User: How can a small helical protein grip a site where greasy leucine and methionine side chains lie beside acidic groups and exposed loop backbone? It has to cover the hydrophobic surface without stranding polar atoms away from water. My target is a Sel1 repeat family protein from Pseudomonadota, possibly one domain of it.

Target sequence: MPFSDIEIQPGGLLGADANADEFYQAGLACAAGVGSEMDLISAHKWFNLAVSKGHEEARVQRQEMADMLSSEEVKVALSSARDWLSLAN

Starting 70-residue minibinder: MKVTREELERMAEEIREYAEEGVFPFLAEIILDFFDFILERGDDLSEEDARRMYRTFLEFRRLAERRRRR

Predicted starting complex, target first:
Amino acid sequence: MPFSDIEIQPGGLLGADANADEFYQAGLACAAGVGSEMDLISAHKWFNLAVSKGHEEARVQRQEMADMLSSEEVKVALSSARDWLSLAN
Amino acid sequence: MKVTREELERMAEEIREYAEEGVFPFLAEIILDFFDFILERGDDLSEEDARRMYRTFLEFRRLAERRRRR
């Protein structure tokens, strides 16, 4: 079970040293509304960050988020991911 | 509002039907994994968890129905 072996954490606890799987799990939590309401924009952000760290399964999830979101919402998600990476430096 | 365990199980089945039709199957799988995780515990559901699961279902169904009818 994906959720049974990993502590579910909203993205607010992740730091610059987060690994790809931690980003992926944050995306799953946002997509399923675990610990907060469902937030597909945040889910896209976290899946995108997971992909950037080499998590291939997150690529599929990122695409489905993009299919559900408007183009403006995807732009927000991309900007948020970029901003998060800048702050994590 | 009050959401029963039986109602959440029916919601999971509806989500599964959308996935079987190819409507957002990857998001459906994520939501179903979470539903199964909570429902398998055997402990009483908190009202907060049940309400959040219900809201997630409503939003998923809304998006899925819009996609399905295209």

Expert: The structures and binding effects here are all computed, and only experiments could confirm them. Initially, the binder's Phe24, Phe26, Leu27 and Ile30 cover a target patch including Ala31, Val60, Glu64 and Met68. Farther along helix 2, the binder meets the target's N-terminus, while helix 3 offers Arg52 and Arg55 to target Glu37.

User: In what direction, if any, would Ala50 to Arg, Glu59 to Thr and Leu63 to Lys move binding?

Expert: Upward, by prediction, so all three are kept. Lys63 retains leucine's contact with target Met68, reaches target Leu40 and hydrogen-bonds to the Met68 backbone. Its greasy stem and polar tip plausibly suit this spot, though its contribution isn't isolated. Thr59 still touches target Met38, binder position 50 makes no lasting contact, and binder Arg52 loses its salt bridge.

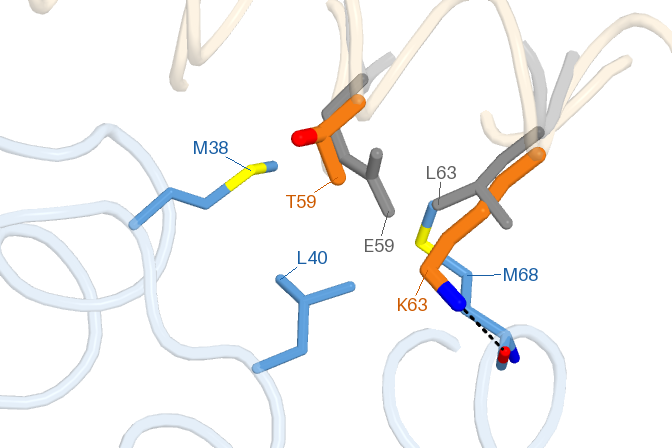
Leu63 to Lys and Glu59 to Thr, with old side chains gray, new ones orange, and target Met38, Leu40 and Met68 blue. In every panel, a dashed line is a polar contact in that particular model; some don't hold up in repeat predictions, and the text doesn't count them.

User: Would a candidate with Pro25 to Leu, Phe37 to Asn and Arg41 to Gln beat the best design so far?

Expert: Probably not; it is predicted to fall short. Leu25 gains a backbone hydrogen bond to target Glu64, but Asn37 and Gln41 let go of the target's N-terminus, where Phe37 covers target Phe3 and Ser4. The lost packing may outweigh the new bond.

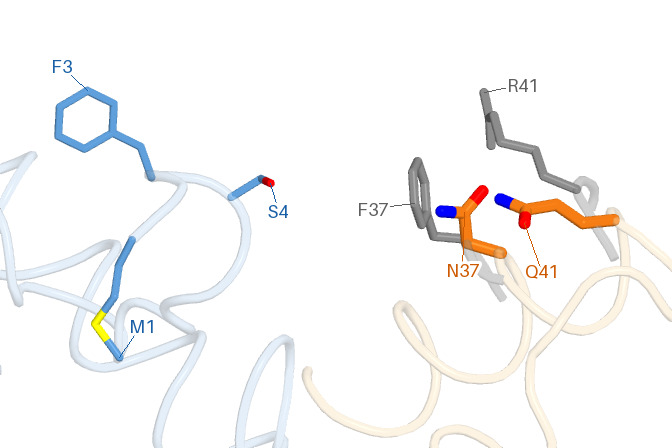
Phe37 to Asn and Arg41 to Gln beside target Met1, Phe3 and Ser4.

User: What do Leu27 to Met and Phe37 to Tyr do to binding?

Expert: Nothing notable; predicted binding holds steady, so neither is adopted. Met27 keeps leucine's contacts with target Ala31, Glu64, Met65 and Met68 and adds Leu40. Tyr37 lies against target Phe3 and Ser4 as phenylalanine does. Both substitutions largely preserve the original chemistry.

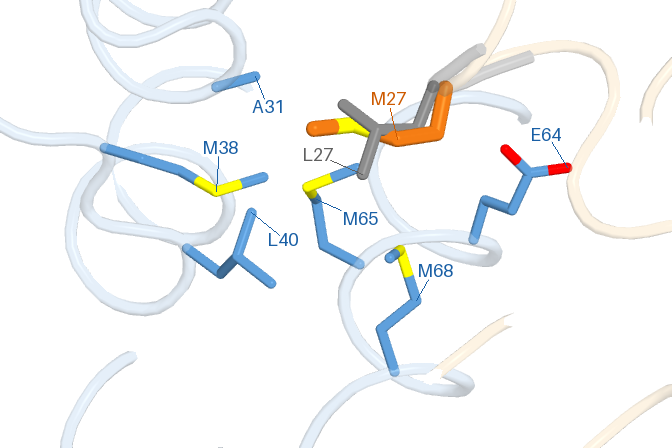
Leu27 to Met among target Ala31, Leu40, Met65 and Met68.

User: Is a candidate with Phe26 to Gly and Leu27 to Pro predicted to bind more strongly?

Expert: No, it is predicted to bind far more weakly, with no reliable bound arrangement. Both original residues pack into the target and hydrogen-bond to its Glu64 through their backbones. Glycine has no side chain, proline has no amide hydrogen, and either could destabilize the helix.

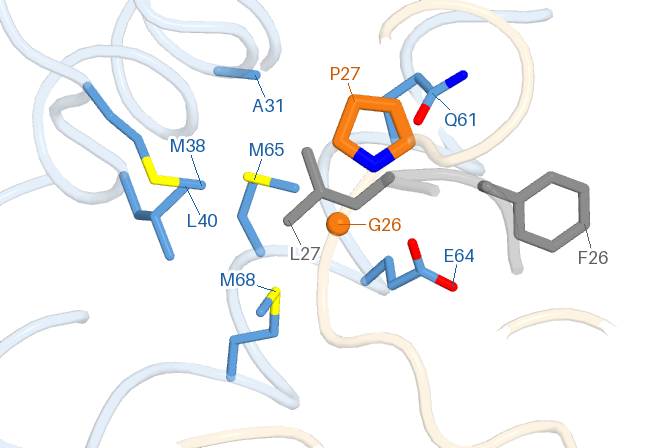
Leu27 to Pro and Phe26 to Gly, laid onto the earlier pose near target Ala31, Glu64 and Met65.

User: Which way, if any, would Phe37 to Val and Lys63 to Phe move binding?

Expert: Downward, in the model. Phe63 still touches target Leu40 and Met68 but cannot supply lysine's hydrogen bond, and the smaller Val37 loses target Phe3 and Ser4. New polar contacts from binder Arg52 and Thr56 apparently don't compensate.

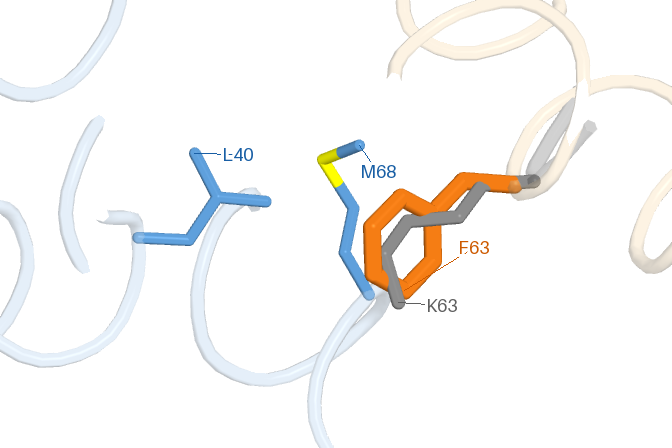
Lys63 to Phe beside target Leu40 and Met68.

User: If built, would a candidate with Phe24 to Tyr and Asp49 to Glu beat the best design so far?

Expert: Most likely yes, the predictions say, and both carry forward. The contacts don't clearly explain why. Tyr24 stays against target Glu64 and Met68 but loses Asp67, while the longer Glu49 only grazes target Gly33 and Gly35. Binder Leu27 gains target Met38, and several contacts with the target's N-terminus disappear.

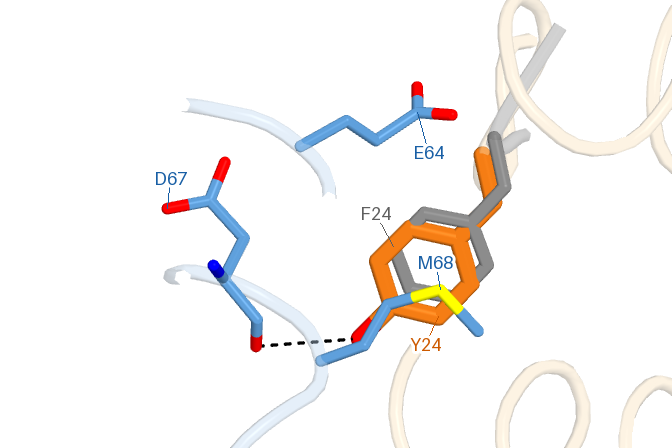
Phe24 to Tyr beside target Glu64, Asp67 and Met68.

User: What do Thr56 to Gln and Lys63 to Ile do to binding?

Expert: They greatly weaken predicted binding, leaving the binder's placement uncertain. Thr56 rests on target Met38, where a longer polar side chain may fit poorly. Isoleucine also cannot reproduce lysine's hydrogen bond to target Met68. Either change could be responsible.

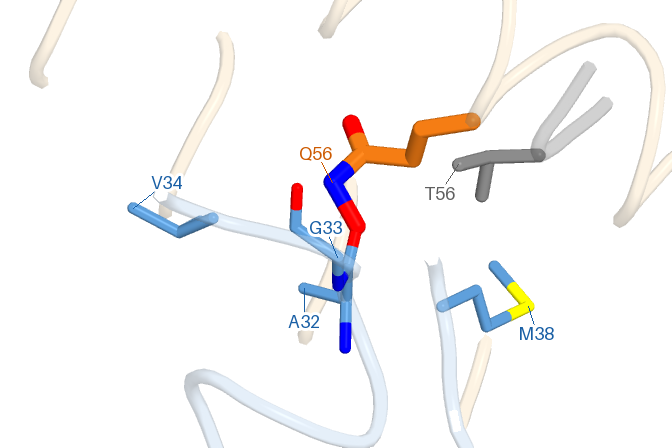
Thr56 to Gln near target Ala32, Gly33, Val34 and Met38.

User: Is stronger binding predicted with Leu27 to Ala, Glu49 to Ile and Thr56 to Ile?

Expert: No, much weaker binding is expected, and no convincing complex forms. Alanine probably cannot fill leucine's space among target Ala31, Met38, Met65 and Met68. Ile56 adds bulk beside target Met38, and Ile49 makes a marginal contact position greasy, so the cause may be shared.

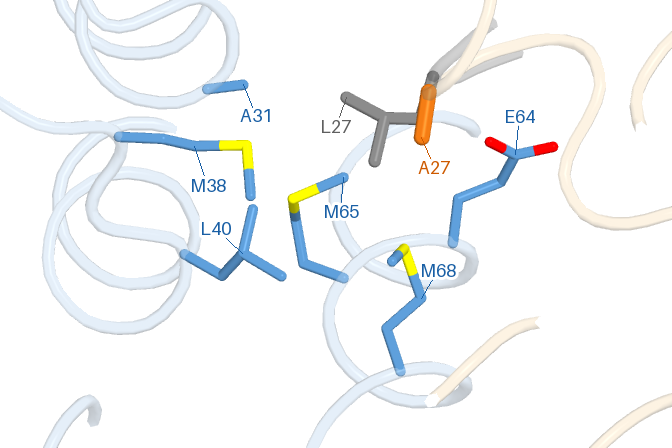
Leu27 to Ala among target Ala31, Met38, Met65 and Met68.

User: In what direction would Tyr24 to Phe, Leu27 to Asn and Phe34 to Pro move binding?

Expert: Sharply downward, by prediction, with no dependable pose. Asn27 would put a polar amide among the target's methionines, while Pro34 replaces a ring touching target Val34 and may disrupt helix 2. Phe24 restores a residue present in earlier designs that dock, making it a less likely cause.

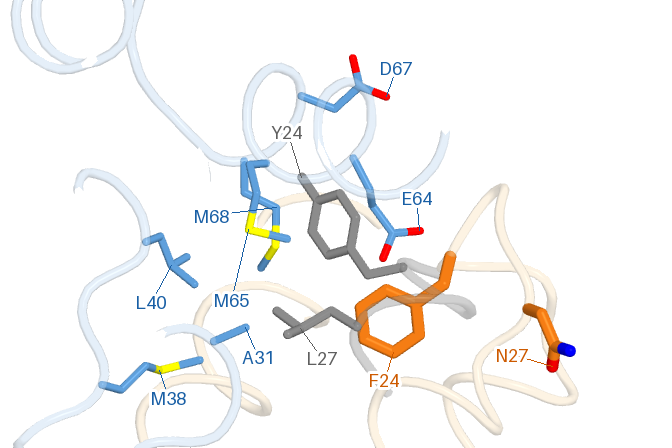
Leu27 to Asn and Tyr24 to Phe, laid onto the earlier pose near target Glu64, Met65, Asp67 and Met68.

User: Would Tyr18 to Phe, Phe26 to Ile and Leu27 to Met together beat the best design so far?

Expert: Most likely, yes; predicted binding improves, and all three stay. Ile26 keeps target Val60 and Glu64 and adds Gln61. Met27 trades target Met38 for packing against Leu40 and Glu64. Both backbone hydrogen bonds to Glu64 survive, and binder position 18 remains off the interface. Met27 appears in an earlier tie, so it may not explain the gain alone.

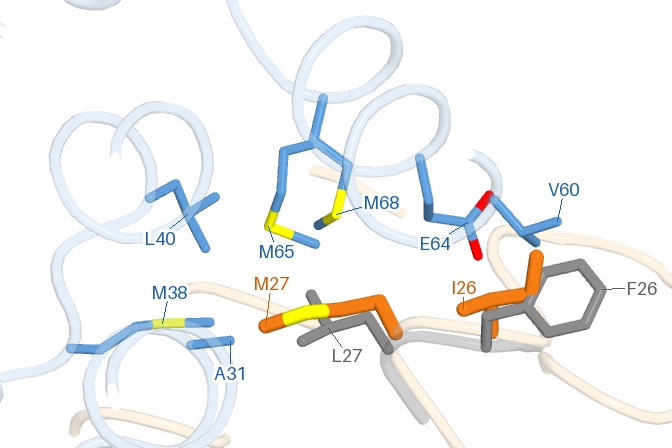
Leu27 to Met and Phe26 to Ile near target Leu40, Val60, Glu64 and Met65.

User: What do Ile31 to Lys and Phe60 to Trp do to binding?

Expert: They weaken it severely in the model, which finds no trustworthy pose. Ile31 only brushes target Ala31 and Met38, as Phe60 does target Met68, so lost contacts explain little. A charge and a larger ring beside this hydrophobic patch might disturb the interface or the binder's own core.

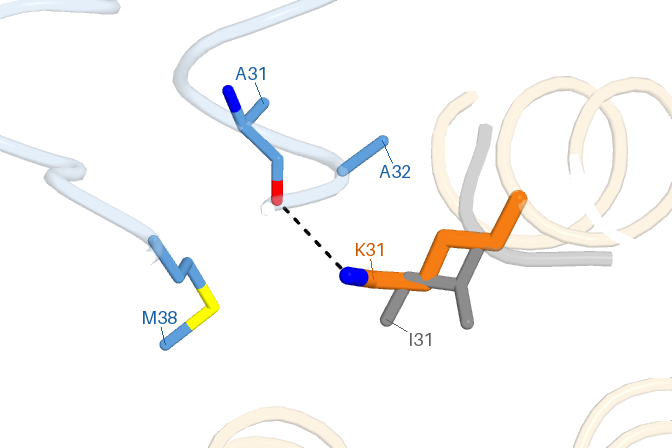
Ile31 to Lys near target Ala31, Ala32 and Met38.

User: Is a candidate with Pro25 to Arg and Lys63 to Ala predicted to bind more strongly?

Expert: No, its computed binding is far weaker. Ala63 still touches target Met68 but loses the hydrogen bond and target Leu40. Arg25 lacks even proline's light contact with target Glu64. Binder Tyr24 and Ile26 also lose hydrogen bonds, suggesting that the disturbance spreads.

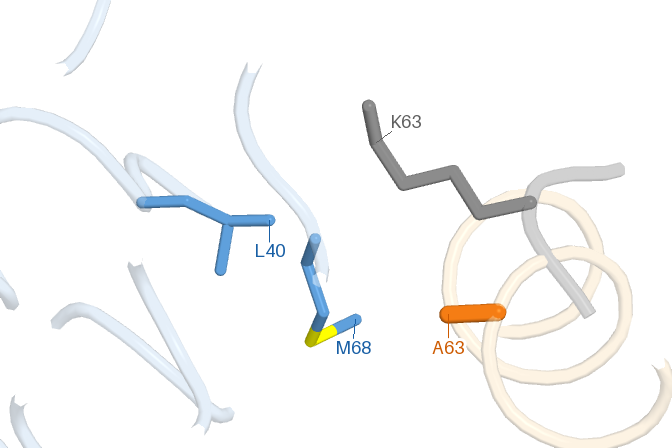
Lys63 to Ala beside target Leu40 and Met68.

User: Which way, if any, would Ile26 to Ala, Phe37 to Tyr and Glu40 to Ala move binding?

Expert: Neither way; predicted binding stays put, and none is kept. Ala26 gives up target Val60 and Gln61 but holds its backbone bond to Glu64. Tyr37 reaches target Phe3 and Ser4, which Phe37 no longer touches steadily, so gains may offset losses. Binder position 40 has no lasting contact either way.

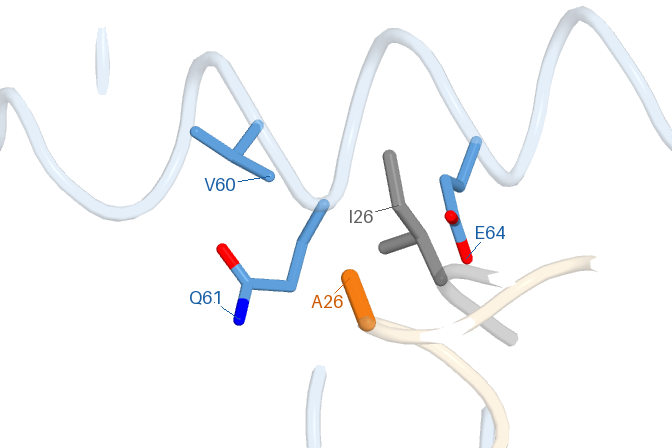
Ile26 to Ala beside target Val60, Gln61 and Glu64.

User: Assuming a candidate with Ile26 to His and Ile30 to Val were built, would it beat the best design so far?

Expert: Probably not; they are predicted to be even, so both isoleucines stay. His26 still covers target Val60 and Glu64, with backbone hydrogen bonds to Gln61 and Glu64. The shorter Val30 keeps target Leu28 but loses Ala31. New polar contacts with target Asp67 may balance packing lost here and elsewhere.

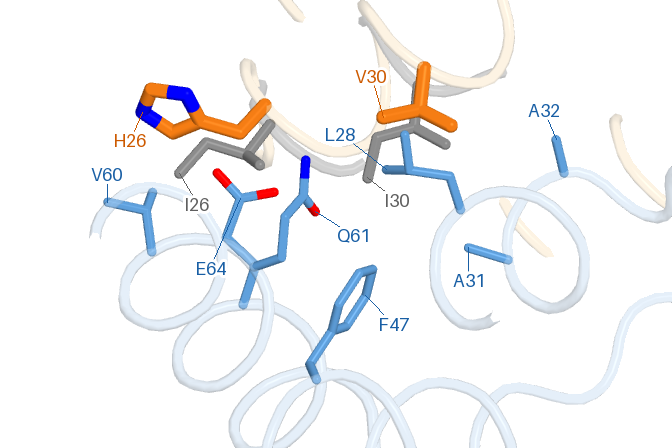
Ile26 to His and Ile30 to Val near target Leu28, Ala31, Val60 and Glu64.

User: What do Phe34 to Arg and Gly42 to Phe do to binding?

Expert: They strengthen predicted binding, and both are retained. The contacts leave the reason open: Arg34 touches target Ala32 and Val34 as the ring does, and binder position 42 stays off the target. Arginine may suit this edge by packing with its stem while its charge remains in water.

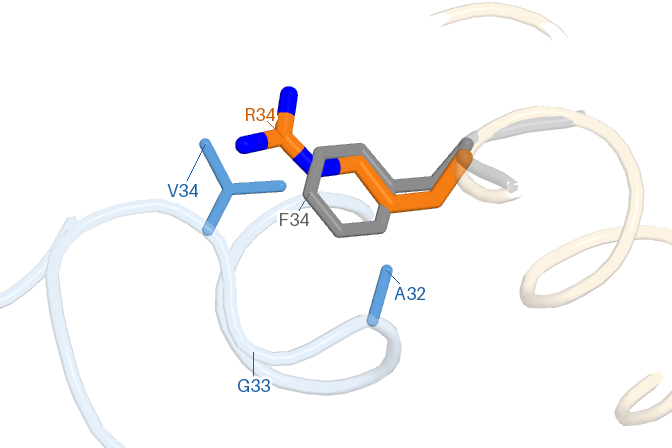
Phe34 to Arg beside target Ala32, Gly33 and Val34.

User: Is stronger binding predicted with Arg52 to Met and Arg55 to His?

Expert: No, modelled binding is weaker. Both arginines form salt bridges with target Glu37, whereas Met52 merely lies against target Gly35 and Ser36, and His55 has no stable partner. Losing the charge pairs probably costs more than is gained by easing the repulsion between binder Glu48 and target Glu37.

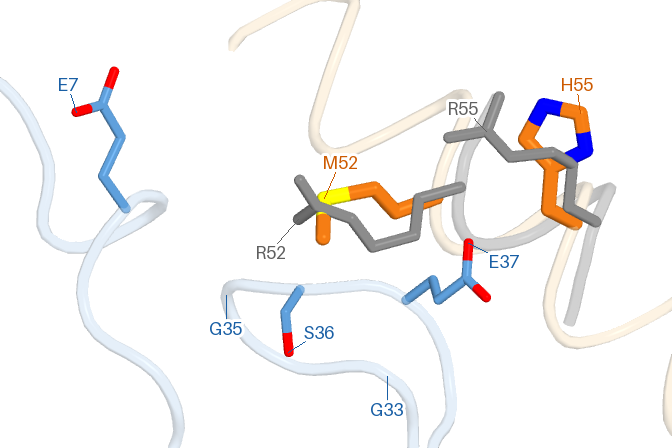
Arg52 to Met and Arg55 to His near target Gly35, Ser36 and Glu37.

User: In what direction would Met27 to Asn, Ile30 to Phe and Arg55 to His move binding?

Expert: Steeply downward, by prediction, with no credible docking. Asn27 replaces a hydrophobic side chain nestled among target Ala31, Leu40, Met65 and Met68. Phe30 may crowd target Leu28, Ala31 and Ala32, where isoleucine fits, and His55 probably forfeits a salt bridge to target Glu37. Their effects can't be separated.

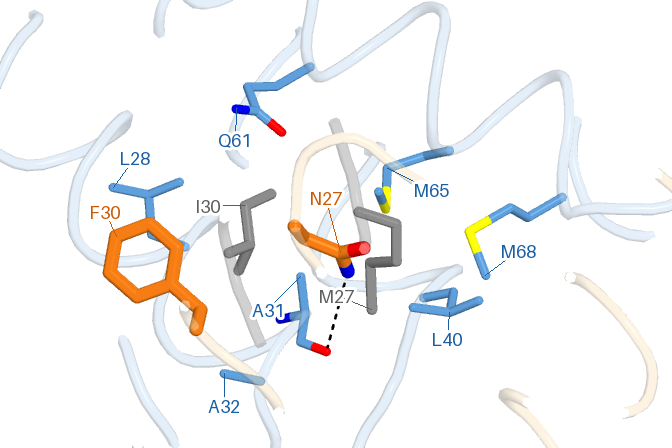
Met27 to Asn and Ile30 to Phe near target Leu28, Ala31, Leu40 and Met65.

User: Which design comes out best overall?

Expert: The one carrying Phe18, Tyr24, Ile26, Met27, Arg34, Phe42, Glu49, Arg50, Thr59 and Lys63. It is predicted to bind far better than the starting design, with a confidently modelled interface.

Final sequence: MKVTREELERMAEEIREFAEEGVYPIMAEIILDRFDFILERFDDLSEEERRRMYRTFLTFRRKAERRRRR

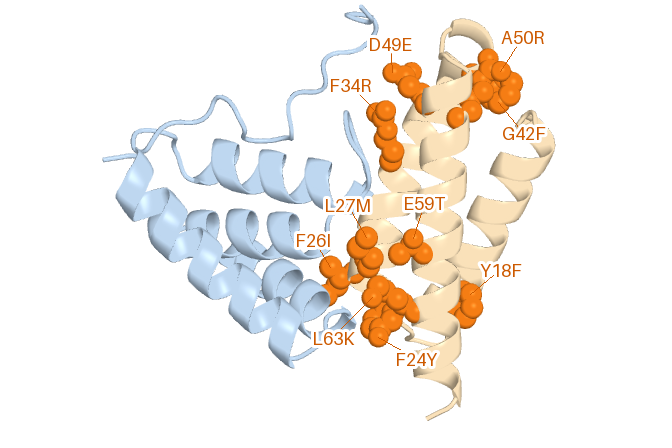
The final complex, with the target pale blue, the binder pale orange and side chains that differ from the start as orange spheres.

User: What does this target want from a binder?

Expert: The substitutions come in groups, so each preference is an inference. The predictions favor a hydrophobic center: methionine or leucine at binder position 27, against target Ala31, Met65 and Met68, supported by an aliphatic residue at binder position 30. The backbone at binder positions 26 and 27 hydrogen-bonds to target Glu64, while the side chain at 26 has more latitude, with isoleucine, alanine and histidine all appearing in comparable candidates.

Around that center, they favor residues that combine packing with polar bonds. Binder Tyr24 and Lys63 cover target Met68 and bond to the target backbone at Asp67 and Met68, respectively. Binder Arg52 and Arg55 pair with target Glu37, compact Thr56 and Thr59 rest on target Met38, and binder Arg34 covers target Ala32 and Val34. Contact with the target's N-terminus appears dispensable in the final design.

The predictions argue against a tiny or polar residue at binder position 27, proline at 27 or 34, and giving up Lys63 or the arginine pair. Added charge at 31 and added bulk at 56 or 60 are also suspect, since they appear only in candidates that lose a reliable pose.